The binder covers a patch of HCH_00487, a UPF0325 protein from Hahella chejuensis, that runs from the N-terminal helix and the loop after it, across a strand bearing lysines and hydrophobic side chains, to the start of a later helix. The binder is an antibody Fv with a heavy chain (HC) and a light chain (LC). Every structure and binding effect described here is computed, not measured.

Target: MTDHLKHIGVADPQRIEKYTLRTEAENDILKIYYKKEKGDLFHRSLKVKFPRLQKQLLVDSGGAKRYENTSEIAPNLLHVLDELDKITSKETEQVDVKEKILKDLRHLERVVNNKIKEIERDLDKLSSR

Starting binder: VH: QVQLQQSGPRLVRPSQTLSLTCAISGDSDPDDAIFWNWIRQSPSRGLEWLGYTAYNVGWLNDYAVSVKSRITVNPDTSRNQFTLQLNSVTPEDTALYYCARKEGVQGFDYWGQGTLVTVSS VL: QSALTQPASVSGSPGQSITISCTGTSSVIGGYNIVSWYQQHPDKAPKVLLYYVNQRPSGVSSRFSGSKSGNTASLTISGLQAEDQADYHCSSETSSPKIVFGGGTKLTVL

Modelled complex:
Amino acid sequence: MTDHLKHIGVADPQRIEKYTLRTEAENDILKIYYKKEKGDLFHRSLKVKFPRLQKQLLVDSGGAKRYENTSEIAPNLLHVLDELDKITSKETEQVDVKEKILKDLRHLERVVNNKIKEIERDLDKLSSR
Amino acid sequence: QVQLQQSGPRLVRPSQTLSLTCAISGDSDPDDAIFWNWIRQSPSRGLEWLGYTAYNVGWLNDYAVSVKSRITVNPDTSRNQFTLQLNSVTPEDTALYYCARKEGVQGFDYWGQGTLVTVSS
Amino acid sequence: QSALTQPASVSGSPGQSITISCTGTSSVIGGYNIVSWYQQHPDKAPKVLLYYVNQRPSGVSSRFSGSKSGNTASLTISGLQAEDQADYHCSSETSSPKIVFGGGTKLTVL
């Protein structure tokens, strides 16, 4: 399924060769590279900027209630990355092994953190009801 | 900096085809995901998204379910414009029509000036 | 009937804060749906105020802020000014993905 890729403007997902994901400040910048074809006069890549969502988490420290700002990866970006990984098999040309491993670890970390936050929200709803 | 300039007839008879053109001027990054949209507004329906065309290694179109059987949005890259065709119009298609640009996951950041189209005998 | 419900009108006095709500079903304005807000003065095209729930484009006053909880998005205007008197529209990219608009809210500044 490539519904999320089409949602961000990818007309032909099968032409995707690789992608990169870079975090700048409060944005995740996805760049999708297409397979090179001779005589191609059109776009060879697609760049999409995904703003991060700001969220406060309650952190109890020293007996006083404290809040820490966090930024969450956009949920629709997570879906787009899942589709891209199926197409590319996570093969990103010219990305060294270290960068690939770090990318995979950061992706996993974000998925786990999002699930933890979801569980925390569900527990808060039970407490307040 | 992008500007959108609309043109087209303001009166259309029922059962005919409504055709509008939106001319695009200004610079944009060719790597950006850009969607060229048509949106209409009437007192009874408010703002109503109709559909778009987009190019990224191929053409992508999508249309609102309510008009999908009658609508086509076409690019004209040689003239840097895009068009709306709405077939078999009725008086219910009377509205103020806008073209609008959407970039990636952003909102509609540039709008045309609007064209009030009346469908009547 | 619009798939997104907004109050038909709201009012406030200069200097006060007001909030306009935008509510729909989870398939329309839930999960990952991208929500935007537009300001429209009479006889003018809409102007984007916020996109992606709470992101302000360059040139939009920090008096405009946005949030989303569950299936409800909110636009908050602080420090209300006479020039804020206008129609306000929410929109969402649905999970299918289509674009839908709310019915609009007329803001009167008293």
């Amino acid at each position: 399924m490539t519904d999320h890729l089409k949602h961000i403007g990818v007309a032909d997902p099968q032409r995707i060769e690789k992608y990169t994901l870079r975090t700048e400040a409060e944005n995740d910048i996805l760049k999708i590279y297409y397979k090179k074809e001779k005589g191609d006069l059109f776009h060879r890549s697609l760049k999409v900027k995904f703003p991060r969502l700001q969220k406060q988490l309650l952190v109890d420290s020293g007996g006083a209630k404290r809040y820490e700002n966090t930024s969450e990866i956009a949920p629709n970006l997570l879906h787009v990355l899942d589709e891209l990984d199926k197409i590319t098999s996570k093969e990103t040309e010219q990305v060294d092994v270290k960068e690939k491993i770090l990318k995979d670890l950061r992706h996993l970390e974000r998925v786990v953190n999002n699930k933890i936050k979801e569980i925390e929200r569900d527990l808060d709803k039970l407490s307040s009801r | 900096q992008v500007q959108l300039q609309q043109s087209g007839p303001r009166l259309v008879r029922p059962s005919q085809t409504l055709s509008l053109t939106c001319a695009i001027s200004g610079d944009s990054d060719p790597d950006d995901a850009i969607f060229w949209n048509w949106i209409r507004q009437s007192p009874s329906r408010g703002l109503e998204w109709l559909g778009y065309t987009a190019y990224n290694v191929g053409w992508l179109n999508d249309y609102a379910v309510s008009v999908k059987s009658r609508i086509t949005v076409n690019p004209d890259t040689s003239r840097n414009q895009f068009t709306l065709q709405l077939n078999s119009v009725t008086p219910e298609d009377t509205a103020l029509y806008y073209c609008a640009r959407k970039e990636g996951v952003q909102g509609f950041d540039y709008w045309g000036q609007g064209t009030l189209v009346t469908v009547s005998s | 009937q619009s798939a997104l419900t907004q109050p038909a009108s709201v009012s406030g006095s200069p200097g006060q804060s007001i909030t306009i709500s935008c509510t729909g079903t989870s398939s329309v304005i839930g999960g990952y749906n991208i929500v935007s807000w537009y300001q429209q003065h009479p006889d003018k095209a809409p102007k984007v105020l916020l996109y992606y729930v709470n992101q302000r484009p360059s040139g939009v006053s920090s008096r405009f802020s946005g949030s989303k909880s569950g299936n409800t998005a909110s636009l908050t205007i602080s420090g209300l000014q006479a020039e804020d008197q206008a129609d306000y529209h929410c929109s969402s990219e649905t999970s299918s993905p289509k674009i839908v608009f709310g019915g609009g809210t007329k803001l009167t500044v008293l």

Numbering is sequential along each chain and follows no antibody scheme. Binder residues carry HC or LC, and residues without a chain label belong to the target. The parent sequence is the best design so far, initially the starting binder.

Design 1 puts aspartate in place of HC Pro30, isoleucine in place of both HC Val105 and LC Glu93, and glycine in place of LC Pro97. In the parent, the HC Pro30 backbone hydrogen-bonds to His43, HC Val105 rests on Phe50, and both LC residues touch His7, the glutamate with a hydrogen bond. Swapping in these four is predicted to leave a weaker binder. HC Ile105 still meets Phe50 and the LC Gly97 backbone bonds to His7, but LC Ile93 loses contact, and the CDR-H1 salt bridges to Lys31 and Lys47 disappear. Either region could be responsible.

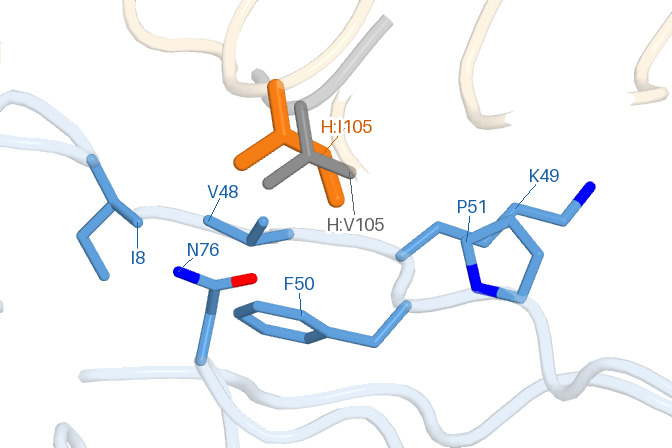
Isoleucine in place of HC Val105 near Val48, Phe50 and Pro51, with the old side chain gray, the new one orange and target residues blue. In every panel, a dashed line is a polar contact in that particular model; the description keeps to bonds found in a majority of the models.

Design 2 has tyrosine in place of HC Asp31 and histidine in place of LC Ile34. The aspartate forms a salt bridge with Lys31, a hydrogen bond to Ser45 and a backbone pairing with Lys47, while the isoleucine grazes His7 and Asn76. The mutations severely compromise predicted affinity. The binder can no longer be placed reliably, so its new contacts are unknown. Losing a small, well-connected acid is a plausible cause, though the histidine may contribute.

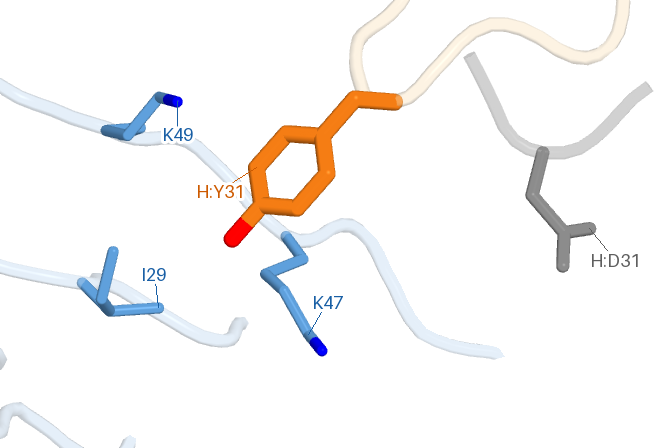
Tyrosine in place of HC Asp31 near Ile29, Lys47 and Lys49, with the old binder laid onto the new pose.

Design 3 carries methionine in place of LC Tyr32, which lies against His4, Asn76 and His79, and glutamine in place of LC Glu93, a partner of His7. The short version: likely no change in predicted binding. Methionine settles against Pro75 and His79, and glutamine keeps the hydrogen bond to His7. This suggests that LC position 93 can do without a charge.

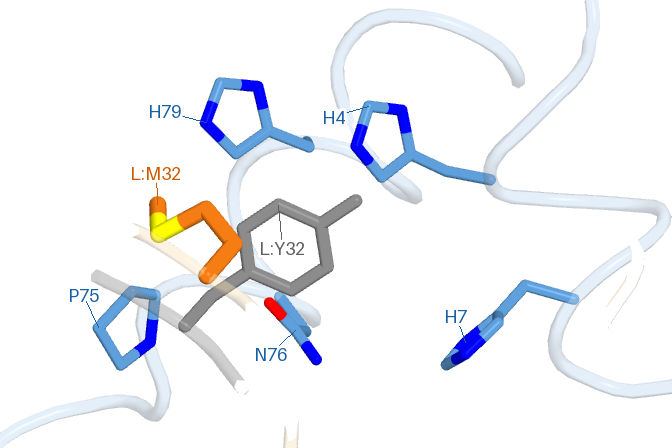
Methionine in place of LC Tyr32, with His4, Pro75, Asn76 and His79.

Design 4 puts alanine in place of LC Pro97, a CDR-L3 residue resting on His7. Swapping in alanine is expected to leave an equally good binder. It keeps that contact and adds a backbone hydrogen bond to His7, while HC Asp31 and HC Asp32 lose salt bridges elsewhere. The proline ring appears dispensable.

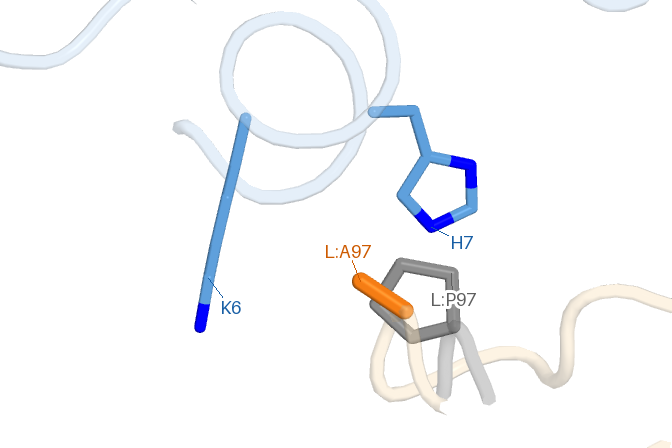
Alanine in place of LC Pro97, beside Lys6 and His7.

Design 5 has isoleucine in place of LC Glu93 and glycine in place of LC Pro97, both of which contact His7. The mutations compromise modelled affinity. Glycine bonds to His7 through its backbone, but isoleucine makes no lasting contact. This pair therefore carries a cost even without the HC mutations of design 1. A nonpolar side chain may suit the histidine's surroundings poorly, or glycine may loosen the loop.

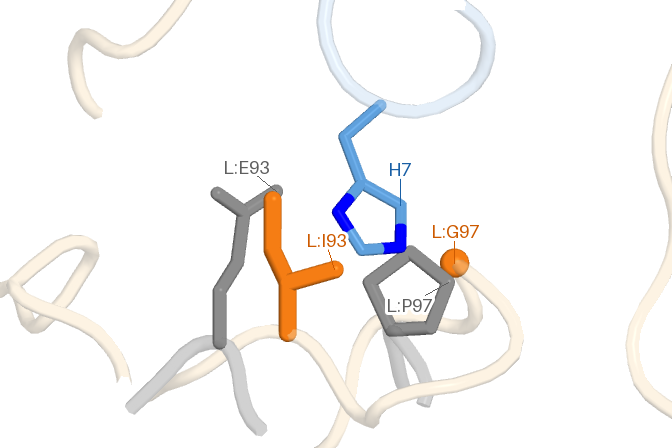
Glycine in place of LC Pro97 and isoleucine in place of LC Glu93, around His7.

Design 6 combines tyrosine in place of LC Ile34, which only brushes His7 and Asn76, with alanine in place of LC Pro97, next to His7. The short version: binding is predicted to improve, and this becomes the parent sequence. Tyrosine packs against both His7 and Asn76, and alanine against Lys6 and His7. Since alanine alone is neutral, the gain probably comes from the tyrosine, whose longer side chain spans a gap that isoleucine leaves open.

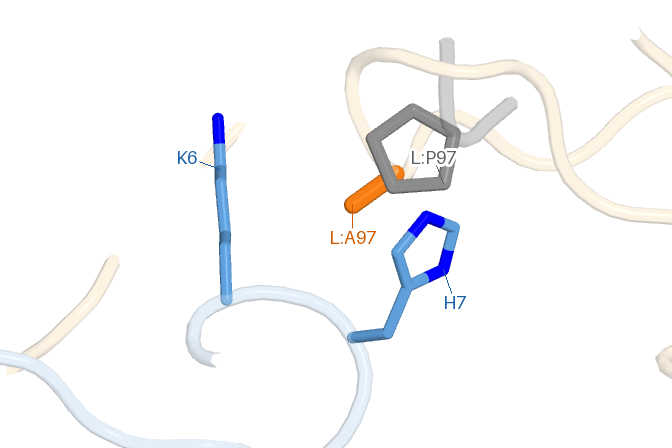
Alanine in place of LC Pro97, shown with Lys6 and His7.

Design 7 puts glutamate in place of LC Tyr34, the ring lying against His7 and Asn76. The mutation boosts predicted affinity and is carried into the parent sequence. Glutamate hydrogen-bonds to the same residues. Both have polar side chains, so the position seems to reward reaching them, whether by packing or by hydrogen bonding.

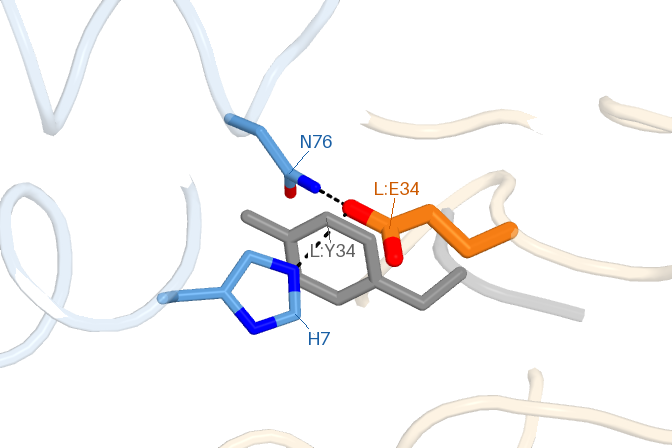
Glutamate in place of LC Tyr34, with His7 and Asn76.

Design 8 has aspartate in place of LC Asn33, which touches Leu53, and tyrosine in place of LC Glu34, which bonds to His7 and Asn76. The short version: likely no change in computed binding, so the parent sequence stays. Tyrosine resumes its packing, and the LC Asp33 backbone bonds to Asn76. Because tyrosine alone ranks below glutamate, the aspartate appears to make up the difference.

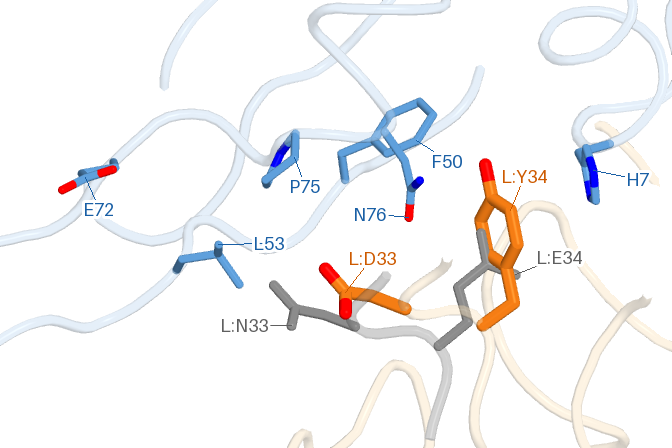
Tyrosine in place of LC Glu34 and aspartate in place of LC Asn33, near His7, Leu53 and Asn76.

Design 9 repeats both mutations of design 8 and adds isoleucine in place of HC Ala54 and arginine in place of HC Leu60. The alanine has no stable target contact, and the leucine lies on Lys6, Gly9 and Ala11. Swapping in all four is predicted to leave a slightly stronger binder, which becomes the parent sequence. Arginine keeps the Ala11 contact and forms a salt bridge with Asp12, though it sits near the like charge of Arg15. Isoleucine just reaches Gly9, and the LC pair behaves as before. Comparison with design 8 points to the HC pair for the small gain, without separating the two.

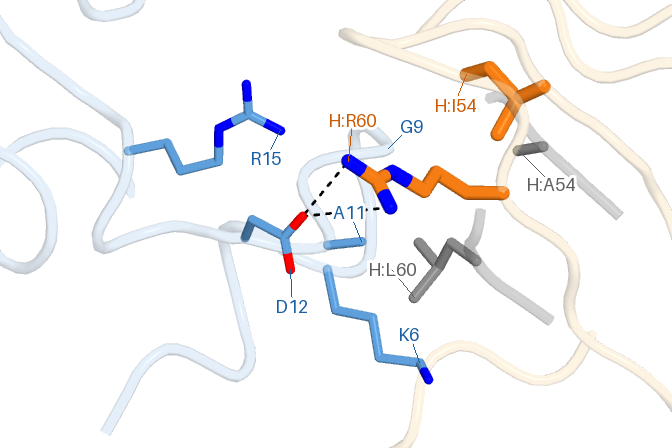
Arginine in place of HC Leu60 and isoleucine in place of HC Ala54, near Gly9, Ala11, Asp12 and Arg15.

Design 10 puts asparagine in place of LC Asp33, whose backbone bonds to Asn76, and isoleucine in place of LC Glu93, which bonds to His7. The mutations compromise expected affinity. Asparagine keeps the backbone bond and gains further hydrogen bonding to Asn76, while isoleucine only packs against His7. LC Ile93 is shared with designs 1 and 5, which makes it a suspect, but design 8 suggests that losing the aspartate could matter too.

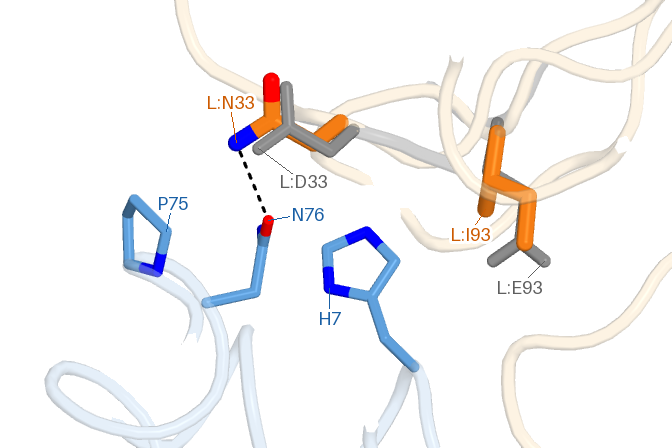
Asparagine in place of LC Asp33 and isoleucine in place of LC Glu93, with His7, Pro75 and Asn76.

Design 11 has tyrosine in place of HC Ala33 and asparagine in place of HC Lys102. The alanine sits on Leu46 and pairs with the Lys47 backbone, and the lysine skims His7. The short version: predicted binding is far worse. Tyrosine finds contacts along Ile8, Gly9 and Leu46 to Val48, and asparagine holds none. Meanwhile HC Asp31 loses its links to Lys31, Ser45 and Lys47. The bulky ring may push CDR-H1 out of place on the strand, although the lysine's share cannot be separated.

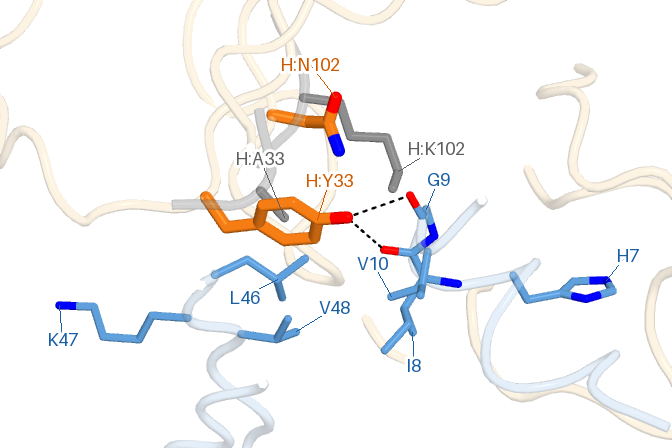
Tyrosine in place of HC Ala33 and asparagine in place of HC Lys102, near His7, Ile8, Gly9, Leu46 and Lys47.

Design 12 carries leucine in place of both HC Arg60 and HC Phe108, alanine in place of LC Pro57, and aspartate in place of LC Thr94. The arginine contacts Ala11 and Asp12, the threonine backbone bonds to His7, and the other two have no regular target partner. Swapping in this set is expected to leave an equally good binder, and the parent sequence stays. HC Leu60 rests on Lys6 and Ala11, perhaps offsetting the lost salt bridge. LC Asp94 keeps the backbone bond, and the other two positions remain out of contact.

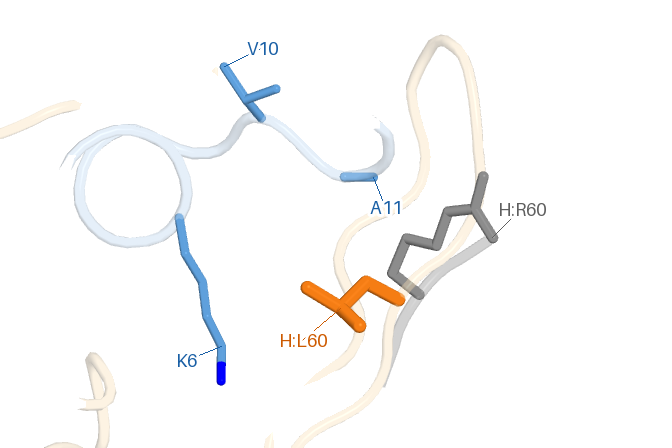
Leucine in place of HC Arg60 near Lys6, Val10 and Ala11, with the old binder laid onto the new pose.

Design 13 puts glycine in place of HC Val57 and alanine in place of HC Gly58, again with leucine in place of HC Phe108 and aspartate in place of LC Thr94. The valine leans on Arg15 and the target's Tyr34, while HC Gly58 has no consistent contact. The mutations spare predicted affinity but are not kept. Both new CDR-H2 residues touch the target only lightly, and HC Asn56 shifts its hydrogen bonding from the target's Tyr34 to Arg15. This loop tip seems able to rearrange at little cost.

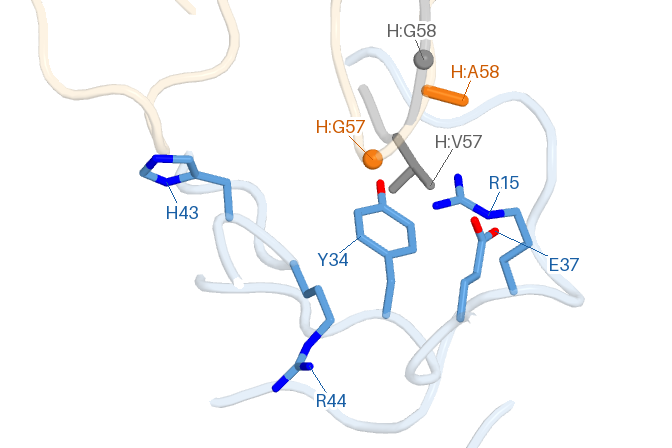
Glycine in place of HC Val57 and alanine in place of HC Gly58, near the target's Arg15, Tyr34 and His43.

Design 14 has arginine in place of LC Ala97, which touches Lys6 and His7. The short version: likely no change in modelled binding, and no new parent sequence. Arginine keeps those contacts and adds a salt bridge to Asp3, while LC Glu93 loses its hydrogen bond to His7. The changes may cancel, or the new charge pair may gain little over contact with water.

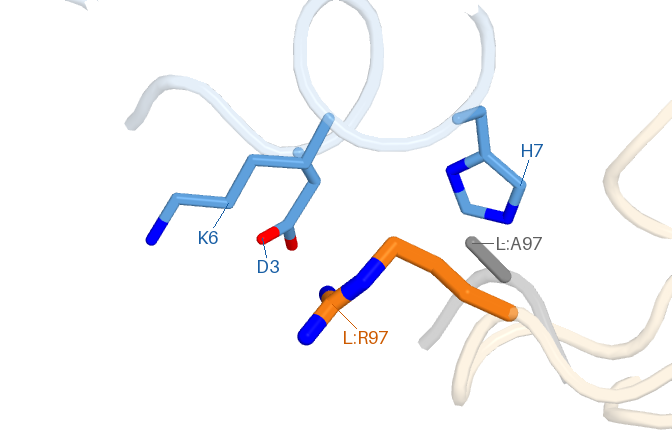
Arginine in place of LC Ala97, with Asp3, Lys6 and His7.

Design 15 tests, on its own, leucine in place of HC Arg60, the partner of Ala11 and Asp12. Swapping in leucine is predicted to leave an equally good binder, so the parent sequence stands. Leucine keeps the Ala11 contact and gives up both the attraction to Asp12 and the repulsion from Arg15, which may roughly balance. The LC Glu93 bond to His7 again drops out without evident cost, so that bond alone is unlikely to explain the LC Ile93 results.

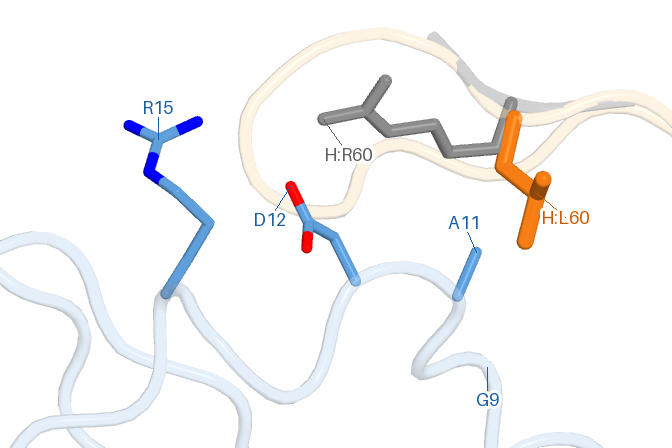
Leucine in place of HC Arg60, with Gly9, Ala11, Asp12 and Arg15.

Design 16 puts serine in place of LC Tyr34, which lies against His7 and Asn76. The mutation sharply compromises computed affinity. Serine holds neither residue, and LC Asp33 and LC Tyr52 also lose their hydrogen bonds to Asn76. Set beside glutamate and tyrosine, serine suggests that polarity is of little use here without enough length.

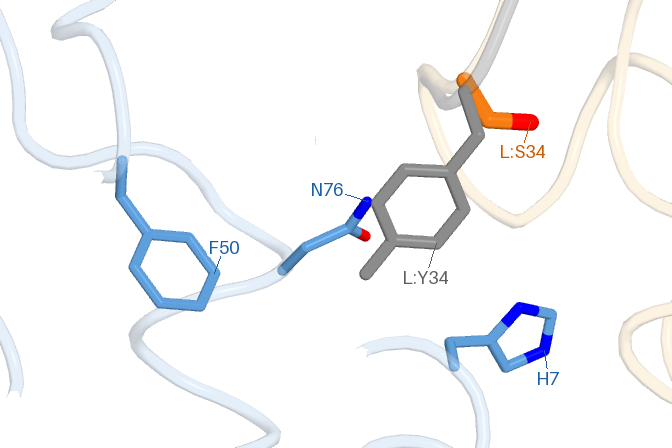
Serine in place of LC Tyr34, with His7, Phe50 and Asn76.

The best overall is design 9, which differs from the start by HC Ile54, HC Arg60, LC Asp33, LC Tyr34 and LC Ala97. It is predicted to bind far better than the starting binder, with moderate confidence in the modelled interface.

Final binder: VH: QVQLQQSGPRLVRPSQTLSLTCAISGDSDPDDAIFWNWIRQSPSRGLEWLGYTIYNVGWRNDYAVSVKSRITVNPDTSRNQFTLQLNSVTPEDTALYYCARKEGVQGFDYWGQGTLVTVSS VL: QSALTQPASVSGSPGQSITISCTGTSSVIGGYDYVSWYQQHPDKAPKVLLYYVNQRPSGVSSRFSGSKSGNTASLTISGLQAEDQADYHCSSETSSAKIVFGGGTKLTVL

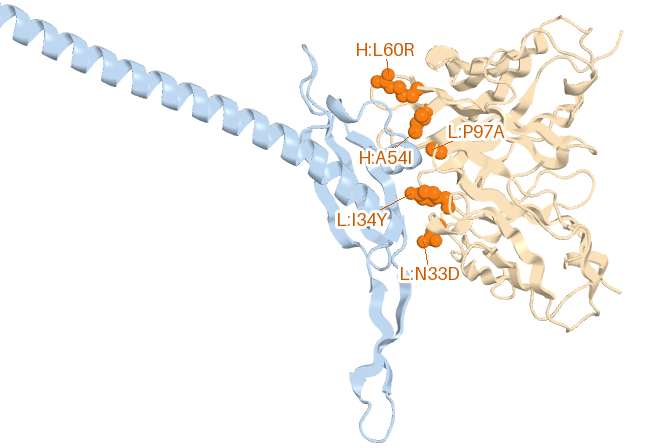
The whole final complex, with the target pale blue, the binder pale orange and side chains that differ from the start as orange spheres.

The predictions favor a binder that holds two regions of this target. At His7 and Asn76, they favor a side chain at LC position 34 that reaches both, either glutamate or tyrosine, with the tyrosine best accompanied by LC Asp33. Nearby, they favor glutamate or glutamine at LC position 93. Along the strand from Ser45 to Lys47, they favor the acidic HC Asp31 and the small HC Ala33, which pair with the target backbone. The evidence for these last three positions comes only from combined mutations.

The surrounding positions are more forgiving: LC position 97 accepts proline, alanine or arginine, HC position 60 accepts leucine or arginine, and added salt bridges to Asp3 or Asp12 bring no clear predicted gain. The predictions argue most directly against a short side chain at LC position 34, and more tentatively against isoleucine at LC position 93 and bulky rings at HC positions 31 and 33.